Scientist: The target is a YwqK family antitoxin from Streptomyces: MTLPRIDIDDPKVDFDDGERLFYQGELFTGEVVEYQGSALVSLETYRDGIVDGPVRQWYEDGTLRAEGTMRAGFPVGESRTHGP

The starting nanobody, numbered sequentially along its chain, is: QVQLQESGGGSVQPGGSLTLSCAASGYTSGLIAMGWFRQAPGKENEGVAAIRVRTGATTYADSVKGRFTISRDNAKDTVYLRMNSLKPEDTAIYYCASLSPTEDGIFEYDYWGQGTQVTVSS

Predicted starting complex, target first:
């Protein structure tokens, strides 16, 4: 149901020759997040080590900065405006 | 503002190779990917390859898989497109672009270089 979530700074995150993301030696399917201090600032959804699915960024105060959907690493569809 | 400068274009025979470079400068807050796009005469702009700046994960158009390789240096301000086994249909202007959040709250490739011509002549 819920995709696994890992921190981009987790030392078990790795990638082959710059192509795909691995976690603990396996291609990762799930959410990869980034924090600035305690604030969640980025989320990217991966399928088999490639960005595919929802992508979101936030300002440090928690306000949504942008959201969209990626298919095979390229953006698709439209998102809402959340200006500063 | 991000400024992008492409280089490395030129003319080659079919089967030849070229490497394109894209130097980025300026403000890059929120940048999530850099990519290469191309536009041949009379055709729509198409995505060729992209690389995620935080993870290094890459994506390729089906038409170039196995022939083109995108990479980014350790300084993270230059991306490369190594193009091998070039074909006449690869002839196009190649543009570097950066994917960033917009004021409309979406992600777009909204900073683009001036382009570099690649010609594969038979």
């Amino acid at each position: 149901m819920t995709l696994p979530r890992i921190d981009i700074d987790d030392p078990k995150v790795d990638f082959d020759d710059g192509e795909r993301l691995f976690y603990q030696g396996e291609l990762f399917t799930g959410e990869v997040v980034e924090y600035q201090g305690s604030a969640l600032v980025s989320l990217e959804t991966y399928r088999d080590g490639i960005v595919d699915g929802p992508v979101r960024q936030w300002y440090e105060d928690g306000t949504l900065r942008a959201e969209g959907t990626m298919r095979a690493g390229f953006p698709v569809g439209e998102s809402r405006t959340h200006g500063p | 503002q991000v400024q992008l400068q492409e280089s490395g274009g030129g003319s080659v025979q079919p089967g030849g190779s070229l490497t394109l470079s894209c130097a980025a400068s300026g403000y890059t807050s929120g940048l999530i990917a850099m990519g290469w796009f191309r536009q041949a005469p009379g055709k729509e702009n198409e995505g060729v390859a992209a690389i995620r700046v935080r993870t290094g994960a890459t994506t390729y158009a089906d038409s170039v898989k196995g022939r083109f390789t995108i990479s980014r240096d350790n300084a993270k301000d230059t991306v490369y497109l190594r193009m091998n086994s070039l074909k006449p249909e690869d002839t196009a202007i190649y543009y570097c672009a950066s994917l960033s959040p917009t004021e409309d709250g979406i992600f777009e490739y909204d900073y683009w270089g001036q382009g570099t011509q690649v010609t594969v002549s038979s």

What is the site like?

Colleague: It spans strands and loops, mixing hydrophobic target residues such as V51, V55 and F74 with charged ones such as E44, R65 and E67. Every structure and binding outcome here comes from computational prediction rather than measurement.

Scientist: The first trial puts R52D/P101N into the nanobody's CDR2 and CDR3. What do the old residues touch?

Colleague: That is unknown, since the starting design has no reliable placement on the target. The variant is expected to be a weaker binder, and is dropped.

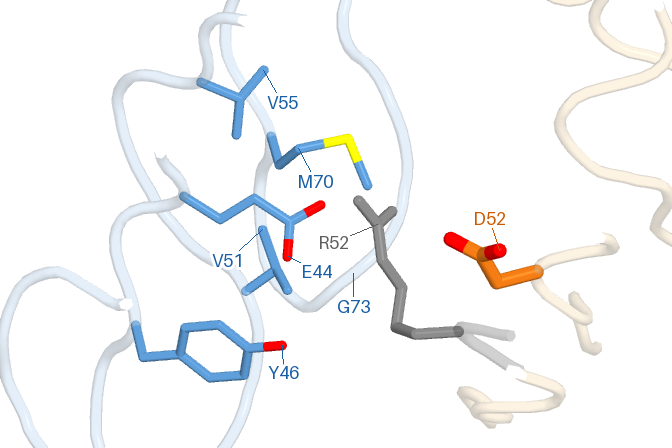
R52D is shown near target E44, Y46 and V51, with the old side chain gray, the new one orange and target residues blue. Each close-up shows one of several predicted models, with close polar atoms joined by dashes; the discussion ignores those that don't recur across predictions.

Scientist: What about I32L/F107Y, in CDR1 and CDR3?

Colleague: The pair is predicted to destabilize the complex. No trustworthy contacts explain why, and the start stays.

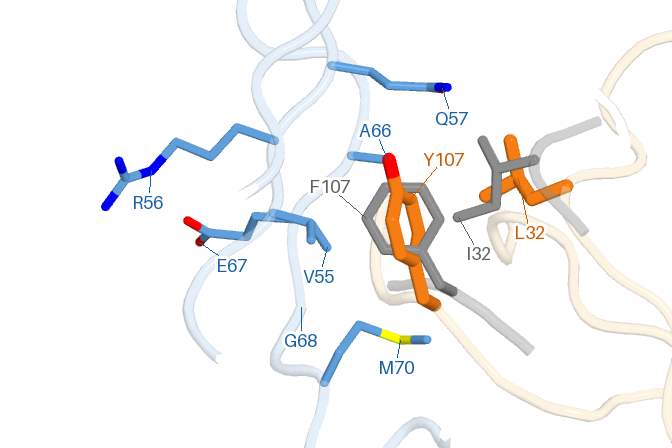
I32L/F107Y is shown with target V55, Q57 and E67.

Scientist: And I106P, in CDR3?

Colleague: A weaker binder is expected, so it is discarded. Proline restricts the backbone, but the uncertain placement leaves the cause open.

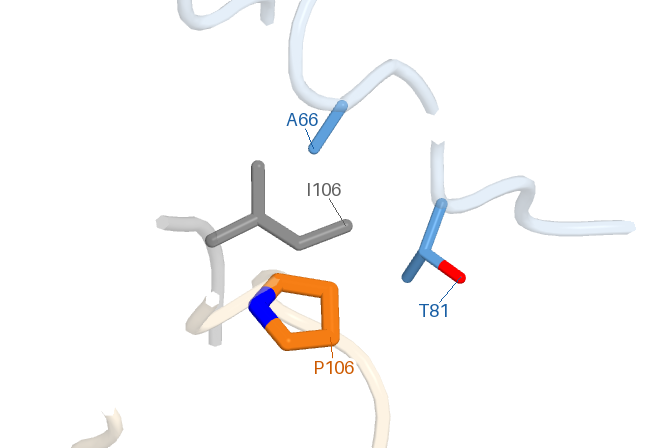
I106P appears near target A66 and T81, with the old binder laid onto the new pose.

Scientist: How does R54Y fare, trading a CDR2 charge for a ring?

Colleague: It is predicted to destabilize the complex relative to the start, again without a dependable structure to interpret.

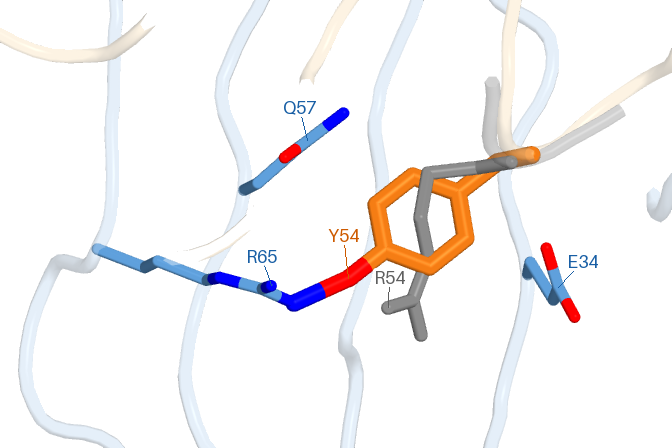
R54Y appears near target E34, Q57 and R65, with the old binder laid onto the new pose.

Scientist: Next is R52Y/A57M, both in CDR2.

Colleague: This variant is expected to be a weaker binder. Its contacts are unresolved, and the start remains the best design so far.

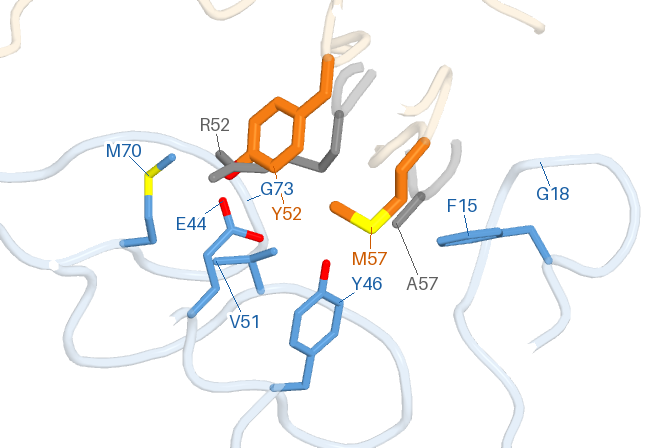
R52Y/A57M is shown with target Y46, V51 and G73.

Scientist: What of T58K/F107I, in CDR2 and CDR3?

Colleague: They are predicted to stabilize the complex, and both carry forward. The nanobody now has a credible placement. Its K58 rests against target G18, their backbones hydrogen-bonded. Its I107 lies against target V55, R56, A66 and E67, pairing backbones with E67. Isoleucine may fit that strand surface better than a ring, though neither mutation is tested alone.

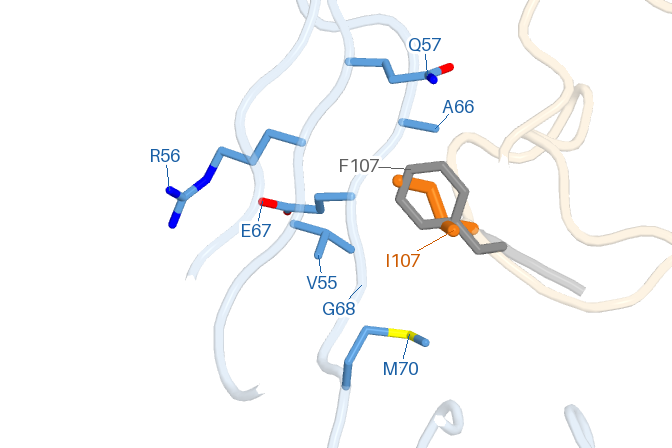
F107I is shown with target V55, R56, A66 and E67.

Scientist: Then L99T, where the CDR3 leucine only grazes target M70 and P75?

Colleague: A far weaker binder is expected, so leucine stays. The placement becomes uncertain, which such light contacts hardly explain. Perhaps leucine supports the loop's shape.

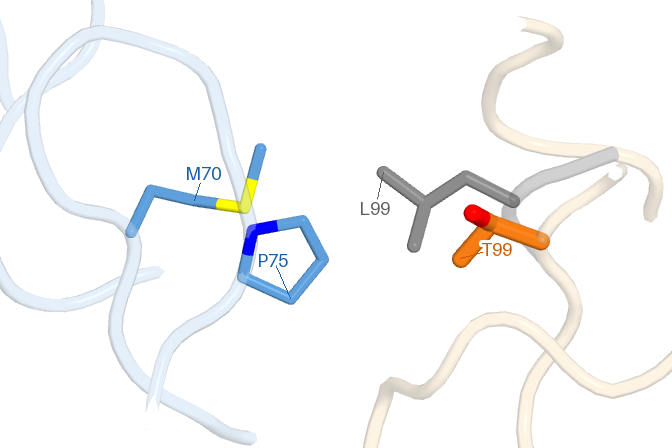
L99T is shown with target M70 and P75.

Scientist: Consider R52G/P101I. Binder R52 forms a salt bridge with target E44 and touches V51, while binder P101 meets target Q57 and R65.

Colleague: The pair is predicted to destabilize the complex greatly and is rejected. No clear binding mode remains. Losing either arginine's contacts or proline's rigidity could be responsible.

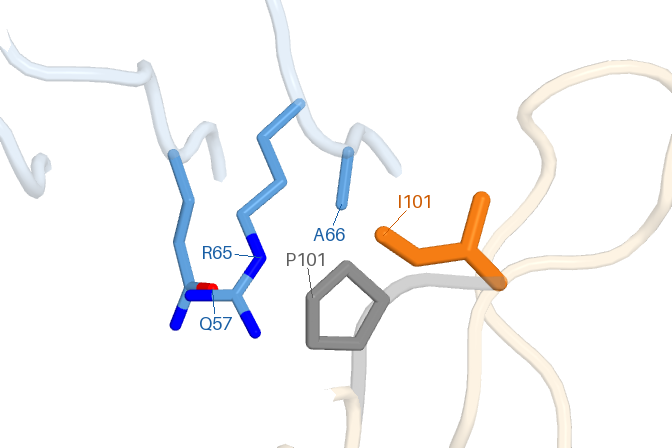
P101I is shown with target Q57, R65 and A66.

Scientist: What about G30L/I32M in CDR1? The glycine brushes target Q57 and R65, and the isoleucine leans on Q57.

Colleague: Predicted stability is about unchanged, so neither is kept. The leucine meets target R65 and the methionine still touches Q57, while binder R52 loses target V51. These changes may offset each other.

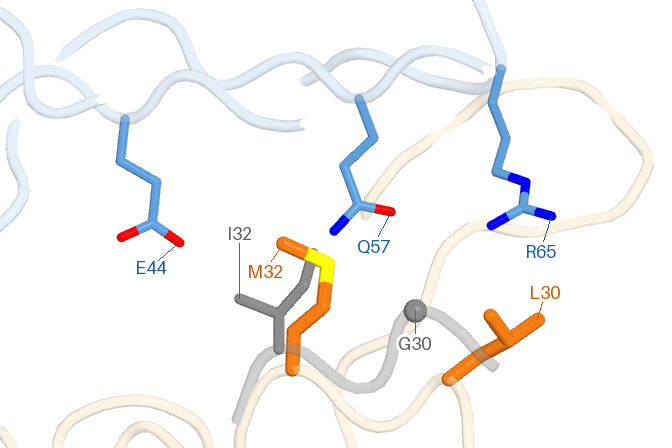
G30L/I32M is shown with target E44, Q57 and R65.

Scientist: And S29L/T55E? In CDR1, S29 has a backbone hydrogen bond to target R65, and in CDR2, T55 sits against target I8 and F15.

Colleague: The variant is expected to be a weaker binder and is set aside. Its placement is unreliable. Glutamate may suit those hydrophobic neighbors poorly, but S29L could contribute.

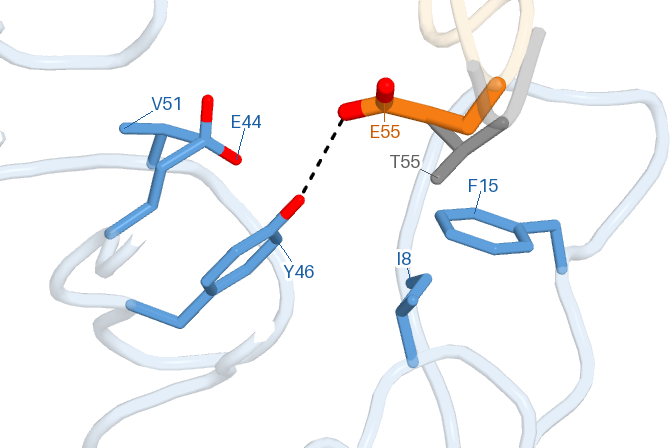
T55E is shown with target I8, F15 and Y46.

Scientist: Now R52Y alone, replacing the arginine that contacts target E44 and V51.

Colleague: This is expected to be a far stronger binder, and becomes the best design so far. The tyrosine nestles against target V51 and G73 and hydrogen-bonds to the G73 backbone. Binder T55 and A57 gain contact with target Y46, T55 with a hydrogen bond. That fit apparently outweighs losing the E44 salt bridge, binder R54's bridge to target D9, and binder K58's backbone pairing with target G18. The earlier R52Y/A57M result may reflect A57M or the absence of T58K/F107I.

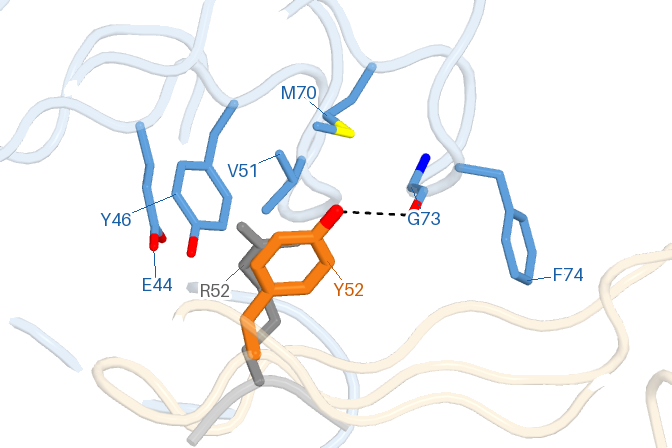
R52Y is shown with target Y46, V51 and G73.

Scientist: What does G30D do? That glycine now has a backbone hydrogen bond to target Q57.

Colleague: An equally strong binder is expected, roughly, so glycine stays. The aspartate forms a salt bridge with target R65, and binder I107 gains target R56, but binder S29 loses its hydrogen bond to R65. The arginine may simply be exchanging partners.

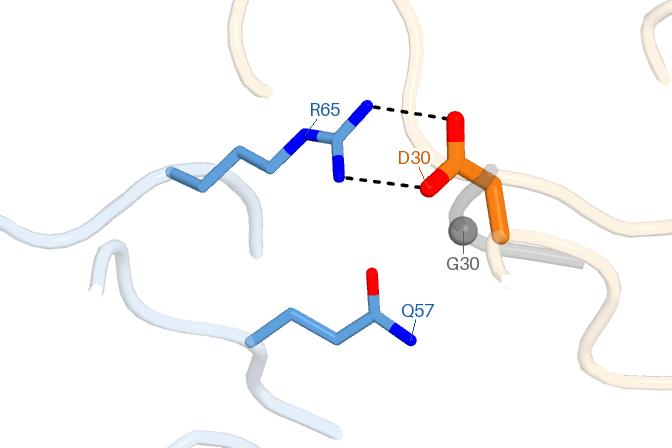
G30D is shown with target Q57 and R65.

Scientist: And G105R, where the CDR3 glycine pairs backbones with target E67?

Colleague: It is predicted to destabilize the complex severely and is dropped. The arginine finds no lasting partner, and binder S29, K58 and Y60 lose hydrogen bonds to target R65, G18 and E19, respectively. Glycine probably permits a close approach that arginine cannot.

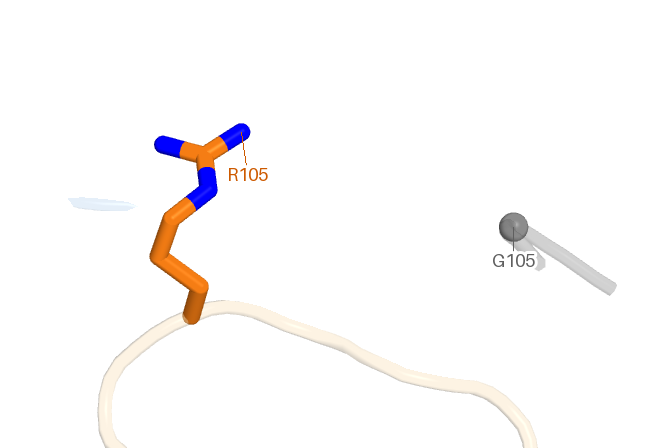
G105R appears with the old binder laid onto the new pose and no target residue close enough to draw.

Scientist: Take T59S/P101Q. In CDR2, T59 touches target A72, G73 and F74 and hydrogen-bonds to the A72 backbone. Binder P101 still meets target Q57 and R65.

Colleague: A much weaker binder is expected, and neither is adopted. The placement turns doubtful, possibly because threonine's methyl group or proline's ring is missed.

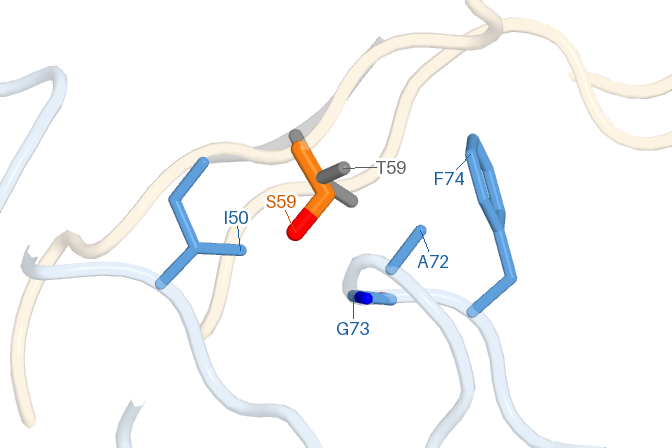
T59S is shown with target A72, G73 and F74.

Scientist: How about I32F/I107L? The first isoleucine touches target V55 and Q57. The second touches V55, A66 and E67, pairing backbones with E67.

Colleague: Together they are predicted to destabilize the complex sharply, so both isoleucines stay. No reliable arrangement emerges. Shape may matter around target V55, beyond hydrophobicity, though either mutation could be responsible.

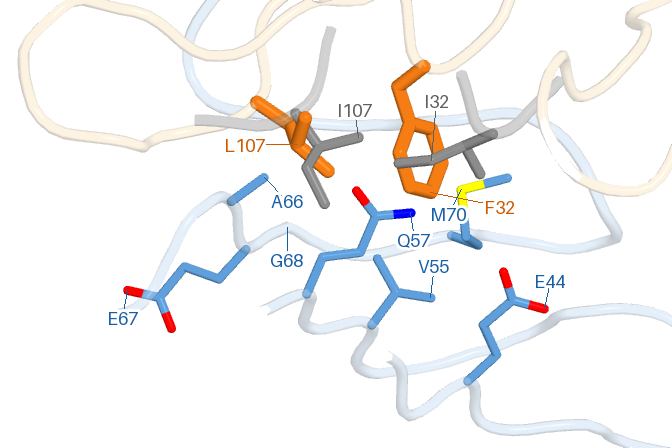
I32F/I107L is shown with target V55, Q57 and E67.

Scientist: Then V53I/R54L in CDR2? The valine has no consistent target contact, while the arginine touches target I8 and forms a salt bridge with E34.

Colleague: This variant is expected to be a stronger binder, and both mutations carry forward. Binder I53 still lacks a steady partner, while L54 lies against target I8, E34 and E44. Binder I106 gains target S79, while binder K58 loses target G18 and binder Y60 loses its hydrogen bond to target E19. Leucine's packing may be worth more than the salt bridge, but I53 could help by shaping the loop.

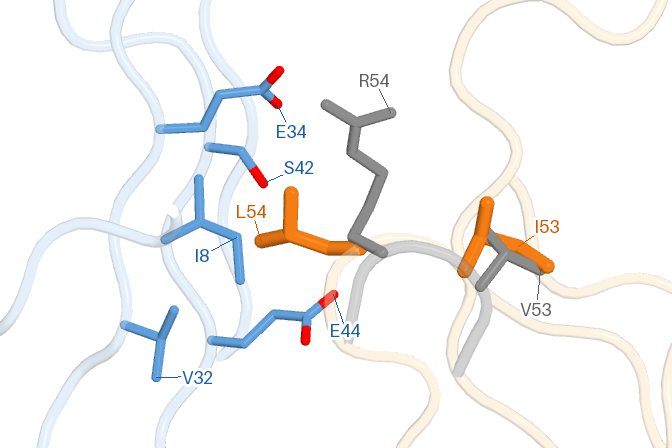
V53I/R54L is shown with target I8, E34 and E44.

Scientist: And T55I/L99H? The threonine touches target I8 and Y46, hydrogen-bonding to Y46, and the leucine rests on target M70.

Colleague: They are predicted to destabilize the complex greatly and are rejected. The contacts become uncertain. Isoleucine lacks threonine's hydroxyl and histidine is more polar than leucine, so either might explain it.

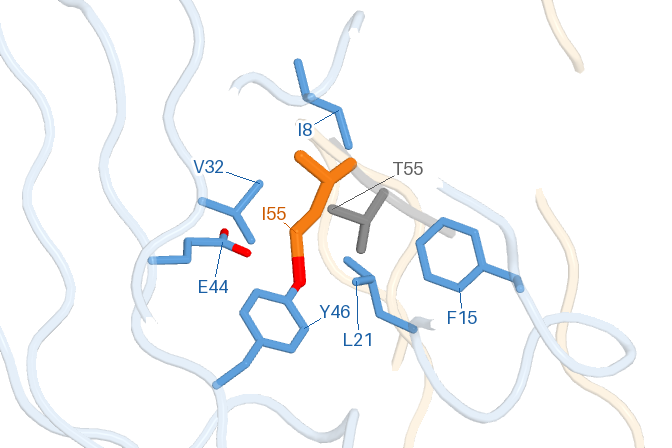
T55I is shown with target I8, F15 and Y46.

Scientist: Which design is best overall?

Colleague: The one carrying R52Y/V53I/R54L/T58K/F107I. It has a confidently modelled interface and is expected to be a far stronger binder than the start: QVQLQESGGGSVQPGGSLTLSCAASGYTSGLIAMGWFRQAPGKENEGVAAIYILTGAKTYADSVKGRFTISRDNAKDTVYLRMNSLKPEDTAIYYCASLSPTEDGIIEYDYWGQGTQVTVSS

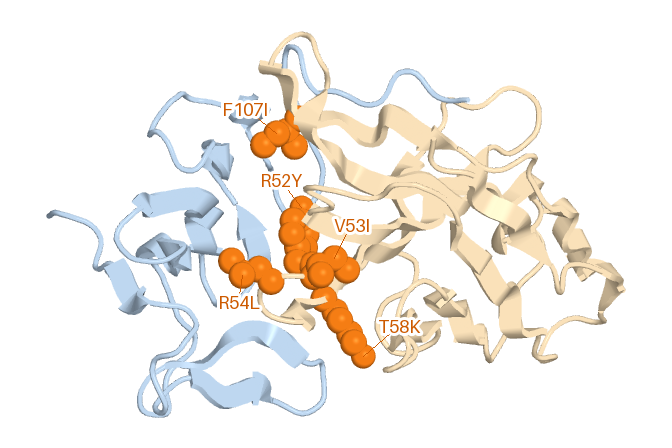
The whole final complex is shown with the target pale blue, the binder pale orange and side chains differing from the start as orange spheres.

Scientist: So what does this target want from a binder?

Colleague: The predictions favor close packing combined with hydrogen bonds to the target's backbone. In CDR2, that means tyrosine at 52 against target V51 and G73, leucine at 54 beside target I8, and threonines at 55 and 59 bonding to target Y46 and A72. Lysine at 58 ends up with backbone pairing and a salt bridge to target E19.

In CDR3, they favor glycine at 105 and isoleucine at 107, both paired with target E67, and leucine at 99 against target M70. The nanobody's framework adds packing, with F37 on target F74 and W112 on target P84.

They disfavor arginine at 105 and threonine at 99. Replacing binder T55 or P101 also looks risky, though that evidence comes only from paired mutations. Salt bridges alone are a poor guide: adding one at 30 brings no predicted gain, and two improving trials give them up.